# Minibinder design against Coat F

The target is Coat F from Bacillaceae.

Target sequence: MAQYSPVQPRTVVEDFNDREMATAYLLTLKRAGREYAYSAMEAANPELRSFHQTAFMISCAHAYDMWQYMVKKGIIH

Starting binder: MEERKDFRELLEKELKEMEELIETARKIRKRFKESDPKTKDDKKEEAQLEYIIKLLEEQATFFVKAWERF

Every structure here is computed, and every statement about binding is inferred from those models without any measurement.

## Target helices near R31 and Y69

Variant 1 combines I28A and Q59D. Binder I28 rests against target E47 and F51, and binder Q59 hydrogen-bonds to target T28. The variant ranks better and becomes the working design. A28 keeps only the E47 contact, while D59 stays against T28 and forms a salt bridge with target R31. That charge pair is a plausible cause, though neither substitution is tested alone.

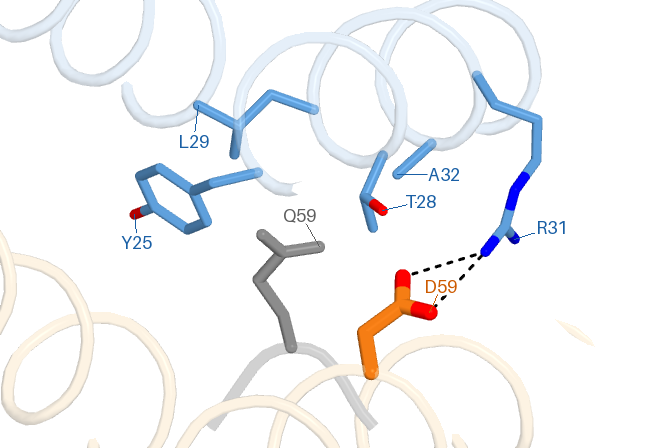
Q59D beside target T28 and R31, with the old side chain gray, the new one orange and target residues blue. Each close-up shows one of several predicted models, with close polar atoms joined by dashes; the text goes by what most predictions agree on, which may be fewer bonds.

Variant 2 makes L10A and L56M, where the leucines touch target D65, M66 and Y69, and target Y36, respectively. Predicted binding is essentially unchanged, so the working design stays. A10 only grazes M66 and Y69, while M56 adds target F51. Either both changes matter little or they offset each other.

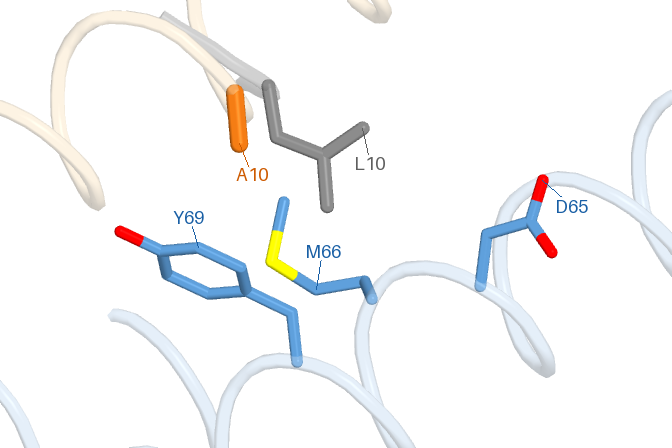
L10A beside target D65, M66 and Y69.

## The A43–N45 loop and the M21 patch

Variant 3 carries E3D, E45D and F70L. Binder E3 brushes target K73, F70 now has no steady partner, and E45 hydrogen-bonds to the backbone of target A44 and N45. The modelled interaction gets stronger, and all three substitutions are kept. D45 preserves those bonds with a shorter side chain, D3 makes a backbone hydrogen bond to target Y69, and L70 reaches target M21. Binder K44 also pairs with target E42. A closer fit to the loop may contribute.

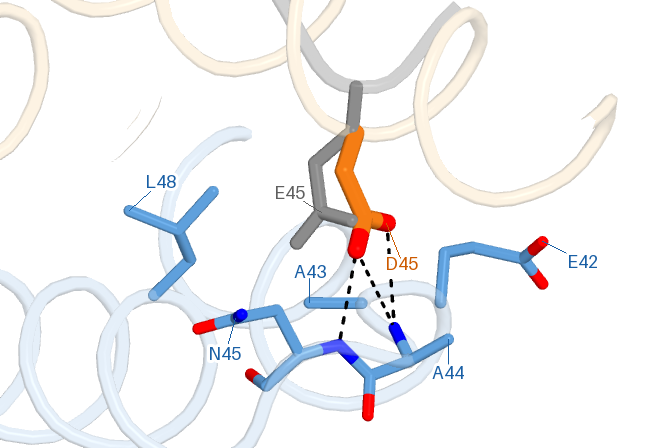
E45D at the target loop containing A43, A44 and N45.

Variant 4 introduces E17A, at a hydrogen bond to target H62, and A66I, at a contact with target M21. It outperforms the working design in silico and replaces it. A17 hardly reaches the target, but I66 spans M21 and Y25, and binder K13 now lies against H62. The larger hydrophobic side chain probably covers this patch better, although E17A may share the credit.

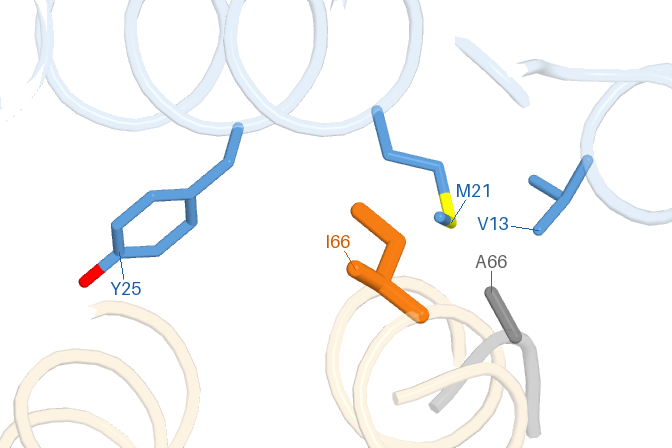
A66I beside target M21 and Y25.

## The surfaces around F51 and Y69

Variant 5 combines K13N, L21W and D59R. Binder K13 and D59 form salt bridges with target D65 and R31, respectively, and binder L21 sits against target F51, A55 and I58. Predicted binding is sharply reduced, and the variant is dropped. Both bridges disappear, and R59 brings a positive charge near R31. W21 adds target T54 but may crowd its site. Any of these could be responsible.

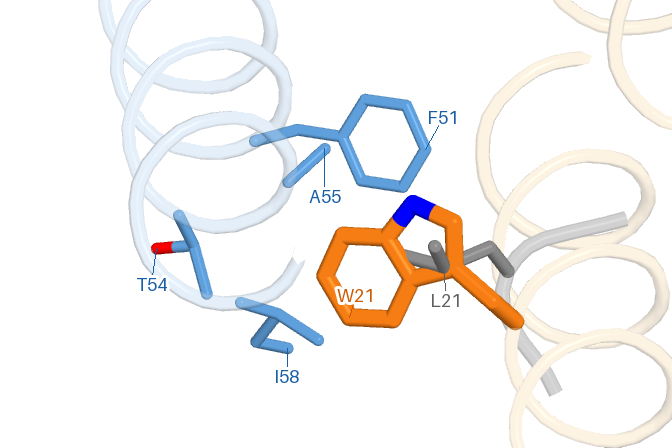
L21W among target F51, T54, A55 and I58.

Variant 6 makes F7Q, L11V and F63E. All three original residues touch target Y25, with F7 also covering M21, A22, M66 and Y69, and F63 covering T28 and L29. The variant ranks worse and is set aside. The binder shifts: Q7 retains only Y69, V11 loses contact, and E63 hydrogen-bonds to target H62. The new polar contacts apparently cannot replace the hydrophobic cover.

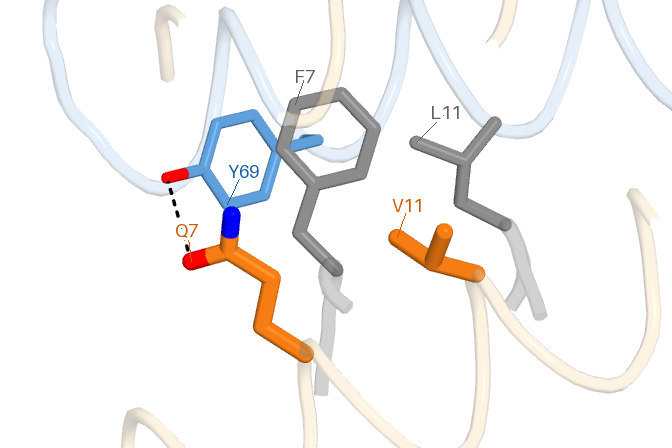
F7Q and L11V with target Y69, the old binder overlaid on the new pose.

Variant 7 pairs A28Y with L56M. Binder A28 now just skims target L48, and L56 touches target Y36. The ranking hardly moves, and neither is adopted. Y28 reaches target E47, L48 and F51, and M56 also reaches F51, so extra contact here seems to add little.

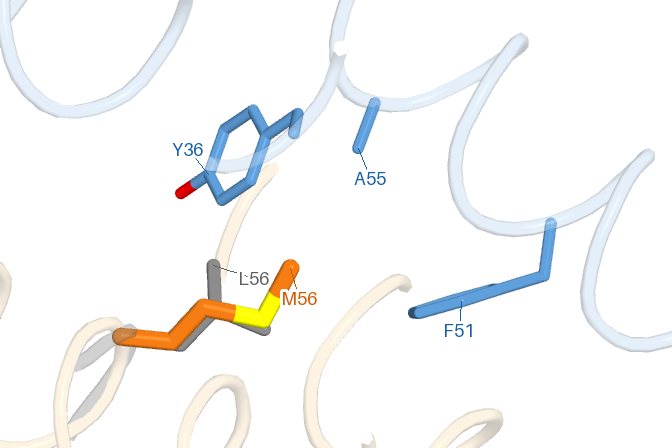
L56M beside target Y36 and F51.

Variant 8 combines A28Y, again near target L48, with D6E, where the aspartate touches target Y69 and pairs with K72. Predicted binding holds level, leaving the working design in place. Y28 makes the same contacts as before, and E6 keeps both partners, suggesting that either acid can serve.

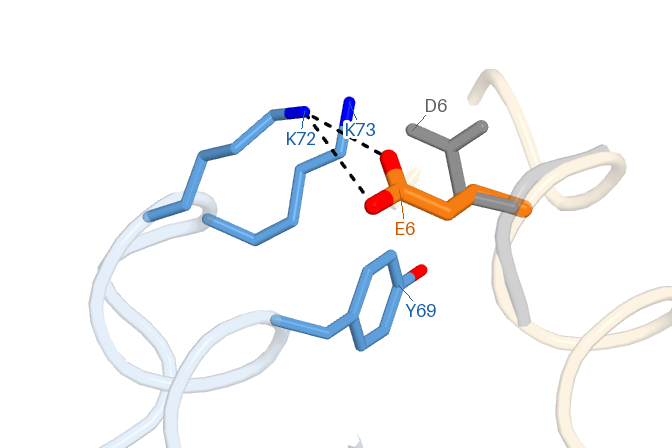
D6E near target Y69, K72 and K73.

In variant 9, E2R changes a residue with no steady partner, and T24F changes one that touches target F51. The modelled interaction is about as strong as before, and neither is retained. R2 remains unengaged and F24 adds target E47. Binder F62 and R69 lose contacts with target V13, which might cancel any gain.

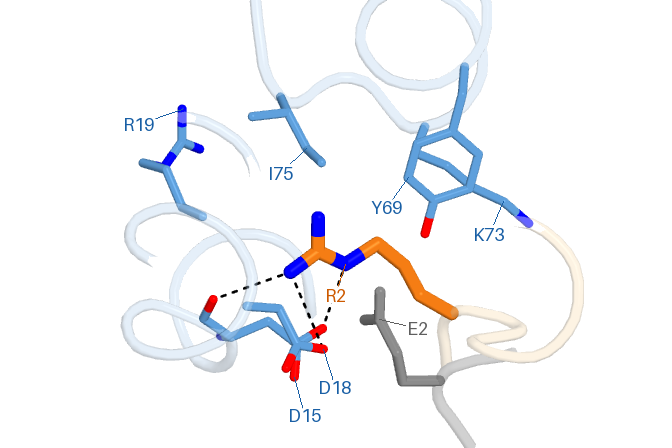
E2R with target D15, D18, R19 and K73.

## Along the binder's second helix

Variant 10 carries D6A, A25V and D45P. Binder D6 pairs with target K72, A25 touches target F51, and D45 holds the target loop's backbone. It underperforms in silico and is discarded. V25 keeps F51, but A6 loses the salt bridge and P45 loses the hydrogen bonds. Proline cannot make the aspartate's side-chain bonds and may distort the helix, so it is a likely contributor.

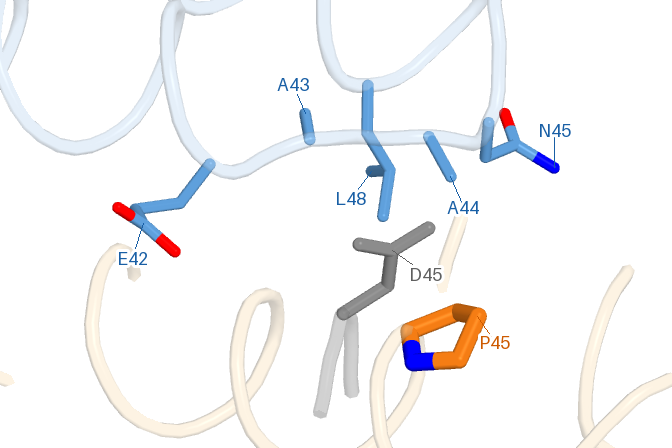
D45P beside target A44, N45 and L48.

Variant 11 makes D6E, L55N and K65A. Binder D6 pairs with target K72, L55 lies against target R31, A32 and E35, and K65 touches target V13. It ranks about level, so nothing carries forward. E6 and A65 keep their partners, while N55 trades its packing for a hydrogen bond to E35, perhaps an even exchange on this charged surface.

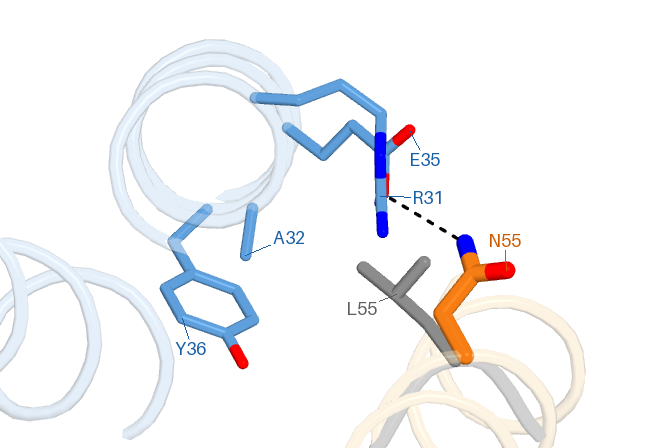
L55N near target R31, A32 and E35.

Variant 12 joins A28Y, beside target L48, to R69K. Binder R69 hydrogen-bonds to the backbone of target V13, E14 and F16. Predicted binding is much the same, and the working design stands. Y28 again reaches target F51. K69 keeps only the bond to E14 but still touches target M21, so the full arginine network appears dispensable.

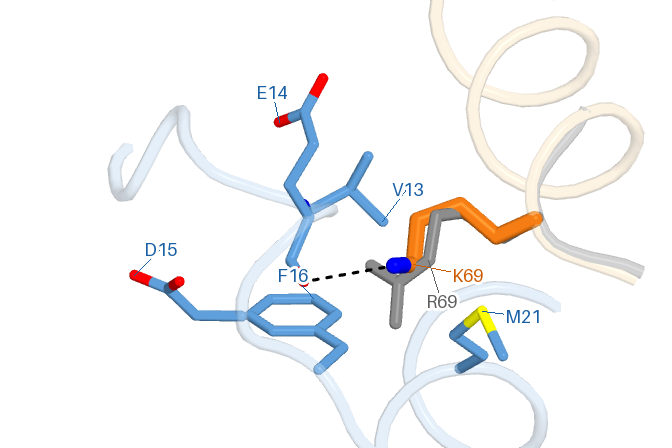
R69K near target V13, E14, F16 and M21.

Variant 13 combines E2T, at a position without steady contacts, and F63W, where phenylalanine meets target Y25, T28 and L29. The modelled interaction gets weaker, and the variant is dropped. T2 stays unengaged. W63 gains target A24 and a hydrogen bond to T28 but loses L29, while binder F7 loses Y25. The larger ring probably disturbs the packing around it.

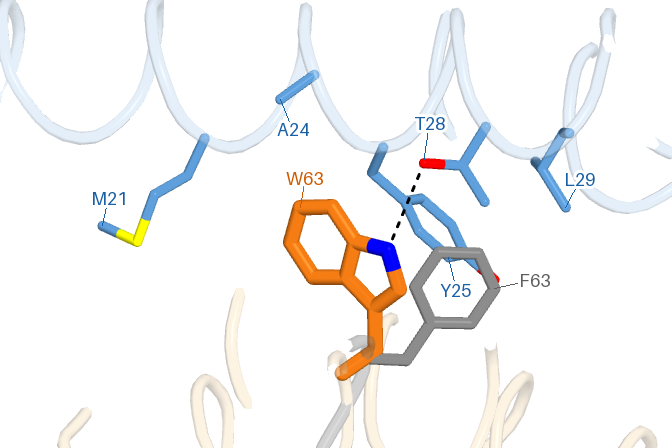
F63W among target A24, Y25, T28 and L29.

## Along the binder's first helix

Variant 14 combines R4K, at a salt bridge with target D18, with A28Y and L56M, beside target L48 and Y36. The ranking is effectively unchanged, and none is kept. K4 preserves the bridge, suggesting that either basic residue fits. Y28 and M56 again reach target F51 without evident benefit.

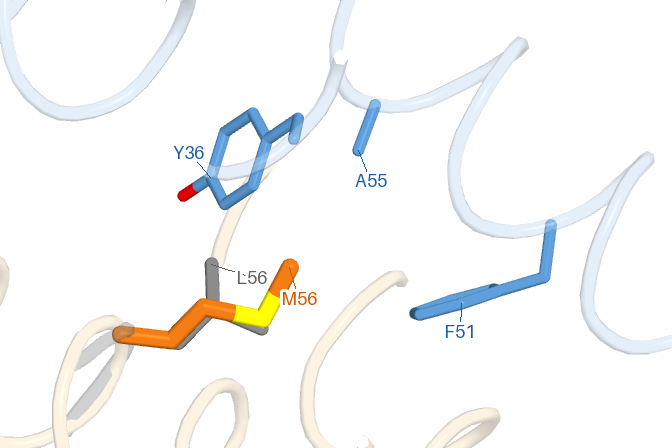
L56M with target Y36, F51 and A55.

Variant 15 makes E14S, E19R and Q48I. Binder E14 touches target Y25 and L29 and hydrogen-bonds to H62, E19 has no steady partner, and Q48 brushes target Y38 and S39. It performs comparably in silico and is not adopted. S14 still touches Y25 and H62, R19 stays free, and I48 settles against target S39, E42 and H52. The contacts do not explain why this added packing brings no gain.

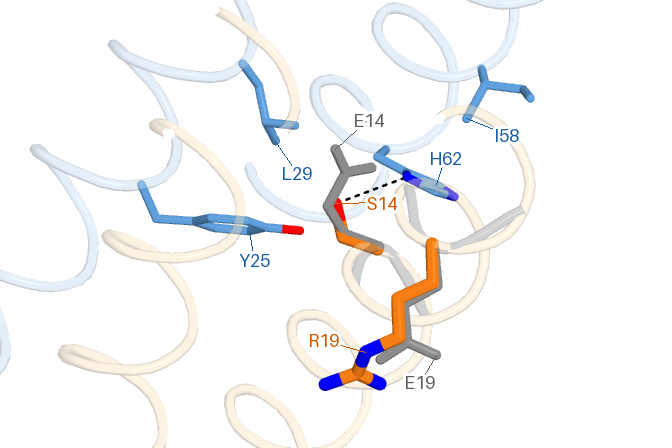
E14S and E19R with target Y25, L29 and H62.

Variant 16 carries E14S, A28Y and E58N. Binder E14 bonds to target H62, A28 skims target L48, and E58 has no steady partner. Predicted binding is about unchanged, so the working design remains. S14 hydrogen-bonds to target Y25 and H62, Y28 makes its usual contacts, and N58 stays free. Position 14 seems not to need a charge.

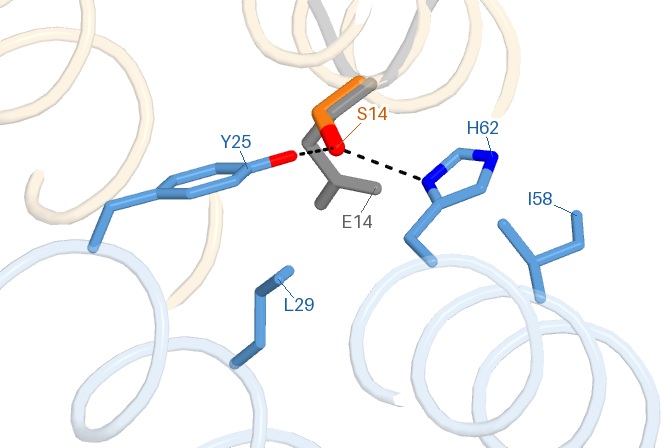
E14S beside target Y25 and H62.

## The resulting interface

The best design is variant 4, carrying E3D, E17A, I28A, E45D, Q59D, A66I and F70L. It ranks far better than the starting binder, and its interface is predicted with confidence.

Final binder: MEDRKDFRELLEKELKAMEELIETARKARKRFKESDPKTKDDKKDEAQLEYIIKLLEEDATFFVKIWERL

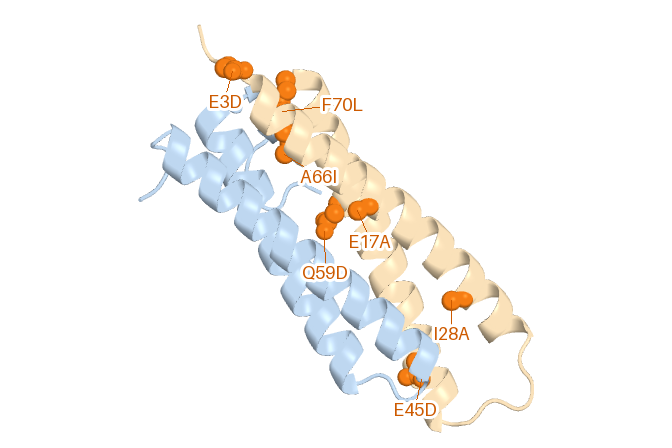
The final complex, with the target pale blue, the binder pale orange and changed side chains as orange spheres.

The predictions favor hydrophobic cover around target M21 and Y25, supplied by binder F7, L11, F63 and I66. Phenylalanine appears to suit position 63, since variants with glutamate or tryptophan there both rank worse. Binder L21 and I52 extend the packing toward target F51 and Y36, although added bulk at 24, 28 and 56 brings no predicted gain.

Among polar contacts, the models favor aspartate at binder 59 facing target R31 and at 45 against the loop backbone. They also retain basic residues at 4 and 13 for target D18 and D65, and an acid at 6 for target K72. Binder positions 14, 55, 65 and 69 tolerate the alternatives tried.

The predictions argue against polar replacements around target Y25 at binder 7 and 63, proline at 45, and the combination of lost salt bridges with tryptophan at 21. Because every variant changes several residues, these preferences for individual positions remain inferences.